# Antibody recognition of a YbjN domain-containing protein

Target, a YbjN domain-containing protein: MATPKDIEGYLDKSGYDFEKVDYGVWTINLPDLGKIAITHNEPLVVIRMKVADLPRKKGLEELYRKLLEMNSDEVVHGAFSIKGDSVILVDTLEDSKLDENELVASISSLEFAASRSIPVIKDYMGK

Starting antibody Fv, each chain numbered sequentially: VH: EVQLVESGGGLVQPGGSLRLSCAASGFTFSSYSMHWVRQAPGKGLEWVASINPSSGSTSYADSVKGRFTISADTSKNTAYLQMNSLRAEDTAVYYCARGNGTKINAMTFLAYWGQGTLVTVSS VL: DIQMTQSPSSLSASVGDRVTITCRASQSIYYALAWYQQKPGKAPKLLIYSAVLLQSGVPSRFSGSRSGTDFTLTISSLQPEDFATYYCQQSYSTKAILTFGQGTKVEIK

A model of the two together, with the target as the first chain:
């Protein structure tokens, strides 16, 4: 079972630029993409990334469809979601089965998905 | 025990055609992307084509586009590479490989490979 | 299109040496990179996926790292069975294109 100390050790080995924000809470800086937040809420580890703010305008249905299609076609771990006025990426792991490979695979999957989403969101936002 | 067995290689003249088969076993065929990768004698690896057997989505290297067709028959657990208008530079060992999930436009890592089948294009 | 430039094209090393092979992407591919080992007459074998993750059953002397668009495969203490050719492969392309580096041949002195 992965404890907060175990998770911190995995982050140390990963080479990601992270910092501890609170007990069981870490952030990772992705210089080109923003921040990932990791929270250990026993028995779960939740990895989140805010990708973009949504403007208050009409015509976003095509963007939502595209994000859902990307979940189906391009995202290995985790998924795009809408939370309030934001596009986010979320993955949720069980701490009882969590190892370094699973944590890094989740983080790198969100990084990949975020990077793919930038031109897509920019295109719809410029309309 | 995941197994991939290529067949259908052989000697063919330029302009000819061959159909390669990749018989798969030991996994749910429709749940994984299938890929063809070739290696010319003494040369490196070159990706050729990919298919999602579930959706039928495909992609091709520019060097084979319009000449080669990848397909899959989920009832036979078999992927195919139809090669038309063959050229001398198509001479290679052709490997089939299985991806890490169904998606061909996602991060793709090839953990399972067949033994390869030799295609020789010579006059 | 994404090009992968691998270096060196060959190297000779002794058993026990630390060996480093590099692969440079022509654009950012983030972590969408794999490393393969191929021995003569055999199919390639996956060593590293997601640039840094060790494939199951691969010895821990193999490791992968990323610095920007530069990727490194390291063998911490070369063994006789590590004589092989090594390839990197990207899978970031939005065109669903996979691209291999040209390979690095490792010869044991």
């Amino acid at each position: 079972m992965a404890t907060p100390k175990d998770i911190e050790g995995y982050l140390d080995k990963s080479g990601y630029d992270f910092e501890k924000v609170d007990y069981g809470v870490w952030t990772i800086n992705l210089p080109d993409l923003g921040k990932i937040a990791i929270t250990h809420n026993e028995p779960l580890v939740v990895i989140r990334m805010k990708v973009a703010d949504l403007p208050r305008k009409k015509g976003l249905e095509e963007l939502y469809r595209k994000l859902l299609e990307m979940n189906s076609d391009e995202v290995v771990h985790g998924a795009f979601s809408i939370k309030g006025d934001s596009v986010i990426l979320v993955d949720t792991l069980e701490d009882s089965k969590l190892d370094e490979n699973e944590l890094v695979a989740s983080i790198s999957s969100l990084e990949f998905a975020a990077s793919r989403s930038i031109p897509v969101i920019k295109d719809y936002m410029g309309k | 025990e995941v197994q991939l067995v290529e067949s259908g290689g052989g000697l063919v003249q330029p302009g000819g055609s061959l159909r390669l088969s990749c018989a798969a076993s030991g996994f749910t065929f429709s749940s994984y992307s299938m890929h063809w990768v070739r290696q010319a004698p003494g040369k490196g690896l070159e990706w050729v084509a990919s298919i999602n057997p579930s959706s039928g989505s495909t992609s091709y290297a520019d060097s084979v586009k319009g000449r080669f067709t990848i397909s899959a028959d989920t009832s036979k657990n078999t992927a195919y590479l139809q090669m038309n208008s063959l050229r001398a530079e198509d001479t290679a060992v052709y490997y089939c490989a299985r991806g890490n999930g169904t998606k061909i436009n996602a991060m793709t890592f090839l953990a399972y490979w067949g033994q390869g089948t030799l295609v020789t294009v010579s006059s | 299109d994404i090009q992968m430039t691998q270096s060196p094209s060959s190297l000779s090393a002794s058993v026990g040496d630390r060996v480093t092979i590099t692969c440079r992407a022509s654009q950012s591919i983030y972590y969408a990179l794999a490393w393969y080992q191929q021995k003569p007459g055999k199919a390639p074998k996956l060593l590293i996926y997601s640039a840094v993750l060790l494939q199951s059953g691969v010895p821990s002397r193999f490791s992968g790292s990323r610095s920007g668009t530069d990727f490194t495969l390291t063998i911490s203490s070369l063994q006789p069975e590590d004589f092989a050719t090594y390839y990197c492969q990207q899978s970031y392309s939005t065109k669903a294109i996979l691209t291999f580096g040209q390979g690095t041949k490792v010869e044991i002195k």

All structures and outcomes here were predicted by computation rather than measured.

## The light chain against the helical face

Light L53, in CDR-L2, rested against target N101, V104 and A105. Consider light L53F, which greatly worsened predicted binding. No reliable complex could be modelled, but a rigid aromatic ring may have been too bulky for the spot that leucine filled. The starting design remained the template, the best design so far and the basis for the next variant.

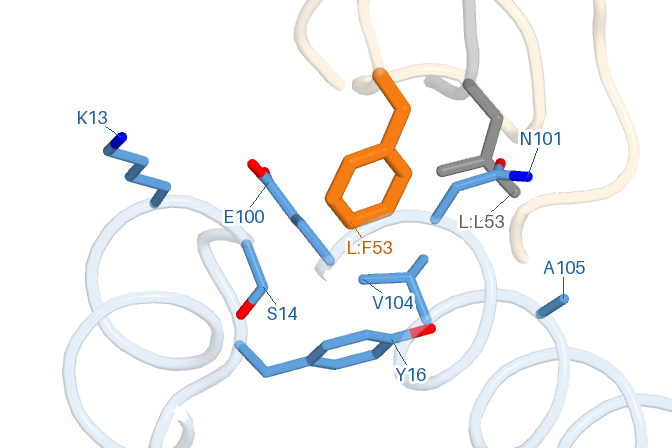
Light L53F, with the old side chain in gray, the new one in orange and target residues, including N101, V104 and A105, in blue. Throughout, dashed lines are the polar contacts of just the one model drawn; the text counts only contacts that most of the models share.

Light S91N/Y92R changed CDR-L3. Light S91 only grazed target F112 and R116, whereas light Y92 lay against F112, S115 and R116, hydrogen-bonding to S115 and, through its backbone, to R116. This variant was predicted to bind far less strongly than the template, and its placement was uncertain. Trading an aromatic ring for a positive charge beside target R116 was a plausible cause, although the replacement at 91 may also have contributed.

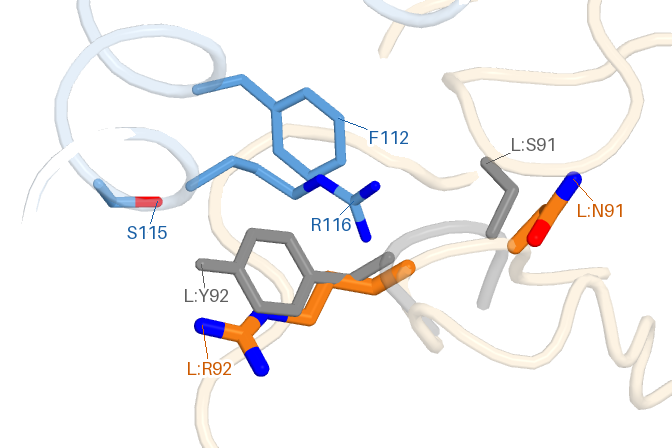
Light S91N/Y92R with target F112, S115 and R116.

## Around target E74 and S108

Heavy N105R was paired with light Y49L. Heavy N105, in CDR-H3, touched target E74 and made a backbone hydrogen bond to R116, while the framework residue light Y49 brushed target N101. Swapping in both gave a weaker predicted binder. The arginine kept the backbone bond and formed a salt bridge with E74, but sat near the like charges of target K66 and R116. The leucine made no lasting contact. Repulsion, the missing tyrosine or both may have outweighed the salt bridge.

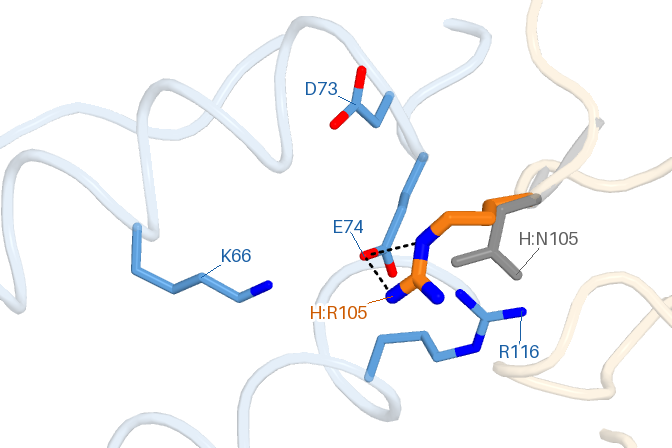
Heavy N105R with target K66, E74 and R116.

Light Y31W replaced a CDR-L1 tyrosine that lay against target Y16, S108 and E111. With it in place, predicted binding was weaker than for the template. Tryptophan added a hydrogen bond to E111 but gave up Y16. Light L53 also lost its packing against target N101, as did light Y92 against target S115, suggesting that the larger ring disturbed the seating of the light chain.

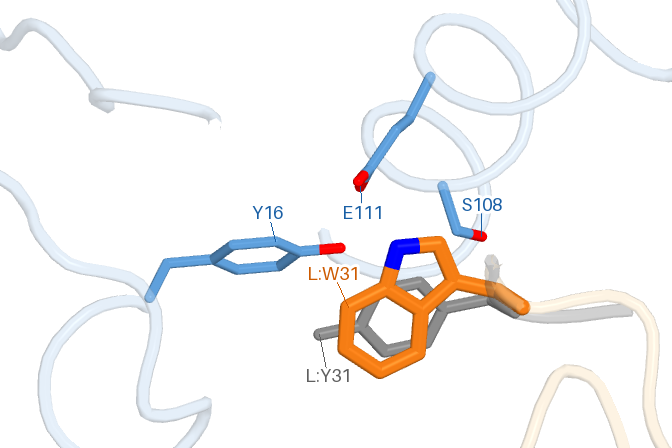
Light Y31W with target Y16, S108 and E111.

Light S50, in CDR-L2, only just reached target S108. Consider light S50N, which improved predicted binding. Asparagine hydrogen-bonded to S108, and light Y49 gained a hydrogen bond to target N101, although heavy M107 lost contact with target S109. The longer polar side chain probably bridged a gap that serine could not. This variant became the template.

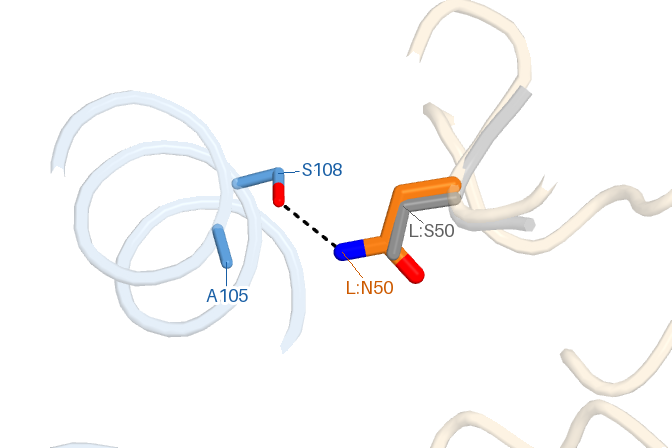
Light S50N with target A105 and S108.

## CDR-H3 and CDR-L1

Heavy K103V was combined with light S91F. Heavy K103 hydrogen-bonded to the backbone of target N71 and V75 and lay along S72, D73 and V75, while light S91 skimmed target F112 and R116. The variant was predicted to bind far less strongly than the template, and no dependable bound arrangement emerged. Valine cannot make lysine's side-chain hydrogen bonds, and phenylalanine may have crowded position 91, but the two effects could not be separated.

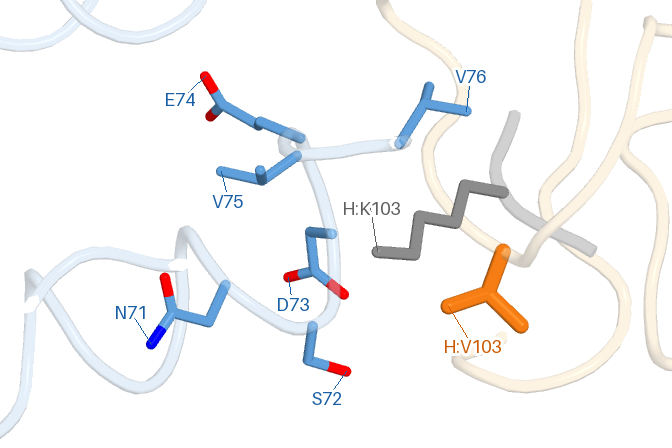
Heavy K103V with target N71 through V76.

Light Y30H/T94S altered a tyrosine that touched target L33, E111 and S115, and a threonine that touched target R116. Swapping in the pair produced a stronger predicted binder. Histidine kept the tyrosine's partners and added a hydrogen bond to E111. Serine still met R116, although light Y92 no longer packed against that residue. The new bond offered a plausible explanation, but neither replacement was tested alone. Both were carried into the template.

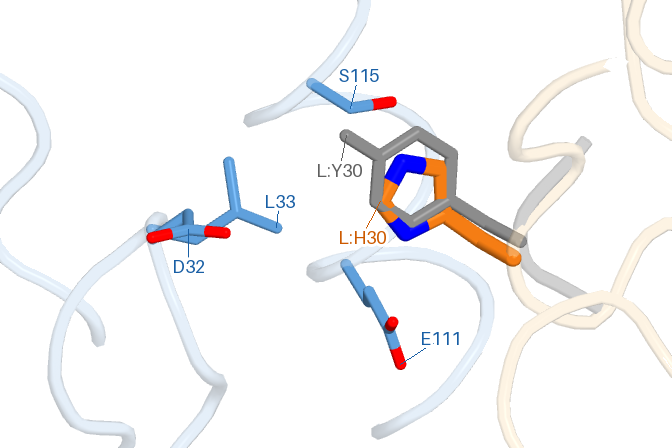
Light Y30H with target L33, E111 and S115.

Light Y31R changed the tyrosine that still lay against target Y16, S108 and E111. With arginine in place, predicted binding was stronger than for the template. It retained contact with Y16 and S108 and hydrogen-bonded to both Y16 and the backbone of target S14. Packing against E111 was lost, as was the bond from light N50 to S108. A long, flexible hydrogen-bond donor apparently suited this site because it could engage the Y16 region, which tryptophan had left. The replacement joined the template.

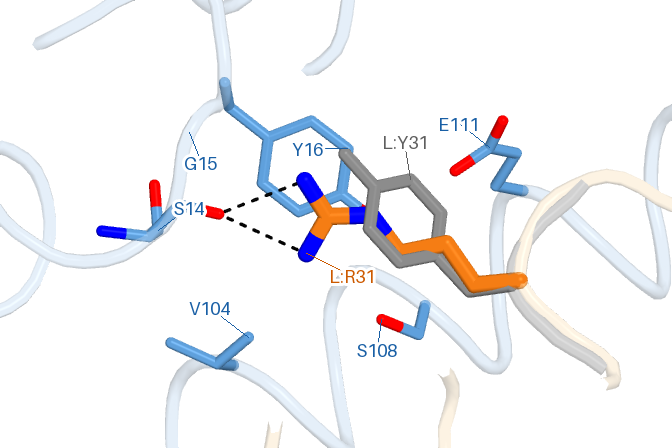
Light Y31R with target S14, Y16, S108 and E111.

Heavy A106 sat against target E74. Consider heavy A106Q, which worsened predicted binding. Glutamine reached target V76 as well as E74, and light N50 regained its bond to target S108, but heavy K103 lost its packing against target V75. The extra length may have unsettled the neighbouring CDR-H3 contacts by more than the gains could repay.

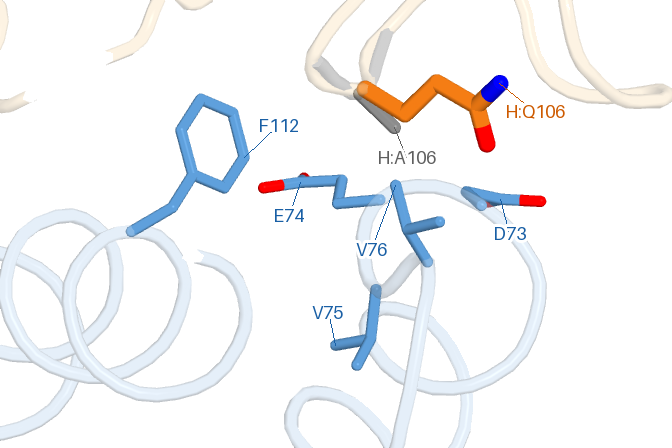
Heavy A106Q with target E74, V75 and V76.

## Contacts with target N101, E74 and F112 to R116

Light L54V/Y92P involved two loops. Light L54 made a backbone hydrogen bond to target N101. Light Y92 lay against target F112 and S115, with a hydrogen bond to S115 and a backbone bond to R116. The variant was predicted to bind far less strongly than the template. Both backbone bonds survived, and light H30 gained a bond to S115, but proline made none of the tyrosine's other contacts. Their loss was the likelier cause, though the pairing left this unproven.

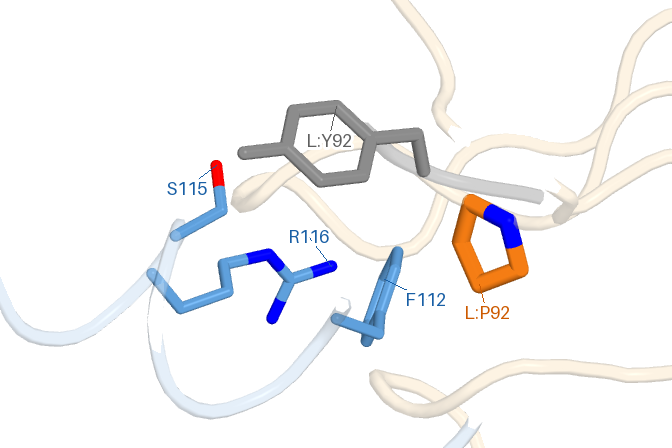
Light Y92P with target F112, S115 and R116.

Light L54D changed only the leucine whose backbone bonded to target N101. Once it was swapped in, the antibody was predicted to bind much like the template, which was retained. Aspartate preserved the bond. Because the contact ran through the main chain, the nature of the side chain probably mattered little.

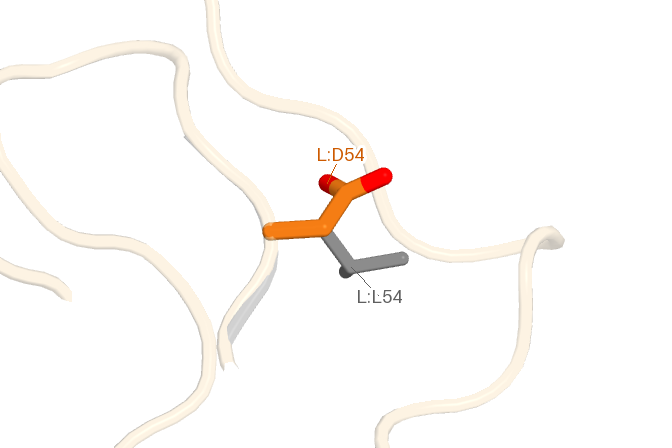
Light L54D, with no target residue close enough to be drawn.

Heavy N105F was paired with light N50S. In the template, heavy N105 touched target E74 and hydrogen-bonded to R116 through both backbone and side chain, while light N50 made only glancing contact with target A105 and S108. With the pair in place, predicted binding was weaker than for the template. Phenylalanine kept only the backbone bond, and serine had no persistent partner. Either lost amide could have mattered, since a nonpolar ring seemed ill suited to charged neighbours and serine had earlier been the poorer residue at light 50.

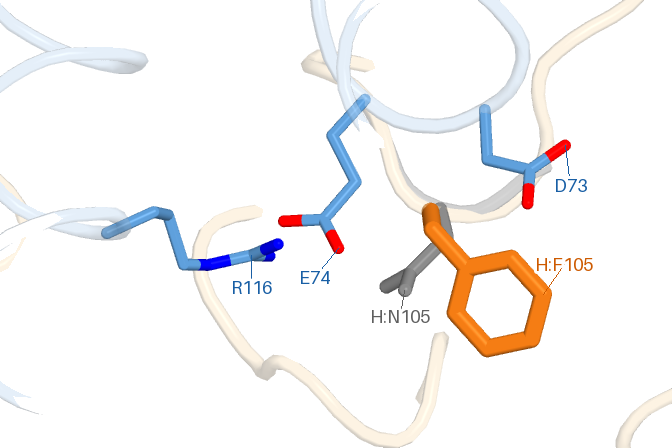
Heavy N105F with target D73, E74 and R116.

Heavy A106 still touched only target E74. Consider heavy A106L, which greatly worsened predicted binding. Leucine spread across target E74, V75, V76 and F112, yet heavy N105 lost its E74 contact and its side-chain bond to R116, and light R31 lost its bond to target Y16. As with glutamine, a larger residue seemed to win contacts of its own at the expense of more useful ones elsewhere.

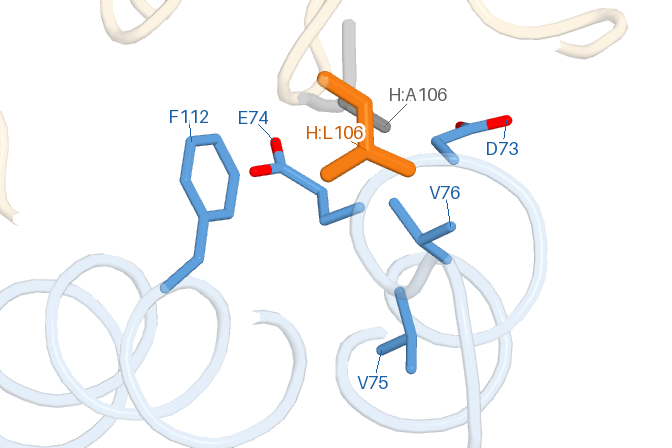
Heavy A106L with target E74, V75, V76 and F112.

Light Y92Q replaced the tyrosine that lay against target F112 and S115 and bonded to S115 and, by its backbone, R116. The variant was predicted to bind less strongly than the template. Glutamine kept both bonds and the F112 contact but no longer packed against S115, and light R31 lost its bond to target Y16. The amide could apparently stand in for the hydroxyl group, but not for the broad aromatic surface.

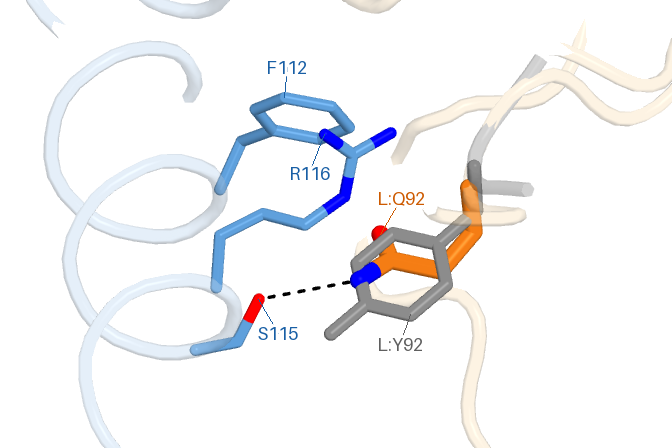
Light Y92Q with target F112, S115 and R116.

## The assembled interface

The best design carried light Y30H/Y31R/S50N/T94S with an unchanged heavy chain. Its interface was modelled with confidence, and its predicted binding was far better than that of the starting design.

Final sequence: VH: EVQLVESGGGLVQPGGSLRLSCAASGFTFSSYSMHWVRQAPGKGLEWVASINPSSGSTSYADSVKGRFTISADTSKNTAYLQMNSLRAEDTAVYYCARGNGTKINAMTFLAYWGQGTLVTVSS VL: DIQMTQSPSSLSASVGDRVTITCRASQSIHRALAWYQQKPGKAPKLLIYNAVLLQSGVPSRFSGSRSGTDFTLTISSLQPEDFATYYCQQSYSSKAILTFGQGTKVEIK

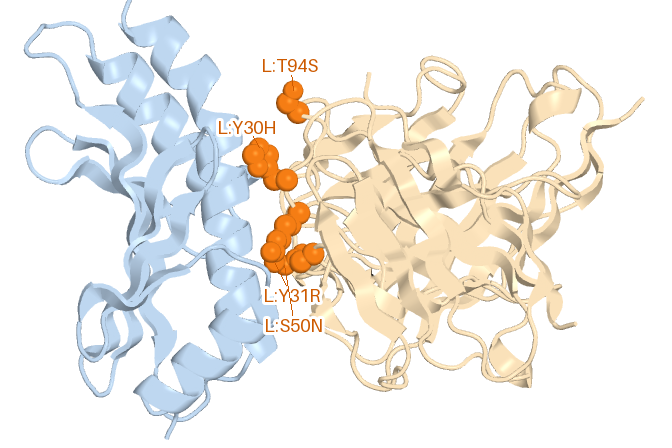
The whole final complex, with the target in pale blue, the antibody in pale orange and the side chains that differ from the start as orange spheres.

In the light chain, the predictions favored hydrogen-bonding side chains of suitable reach: arginine at 31 for target S14 and Y16, asparagine at 50 near S108, and histidine at 30 for E111, the last tested only alongside serine at 94. They also favored tyrosine at light 92 against target F112 and S115, and leucine at light 53 against V104 and A105. Light 54, which bonded through its backbone, tolerated aspartate.

In the heavy chain, the favored design kept lysine at 103 for the target backbone at N71 and V75, and a neutral amide at 105 between E74 and R116, although both were varied only in pairs. Alanine was preferred at 106. Heavy M107 and light A32 against target F112, and the salt bridge from light R66 to target E111, completed the picture but were never varied.

The predictions argued against extra bulk at heavy 106 and light 53, tryptophan at light 31, loss of the ring at light 92 and, less certainly, positive charge near target R116. Added contacts were not enough in themselves: the favored side chains reached polar partners while leaving most of the surrounding interface intact.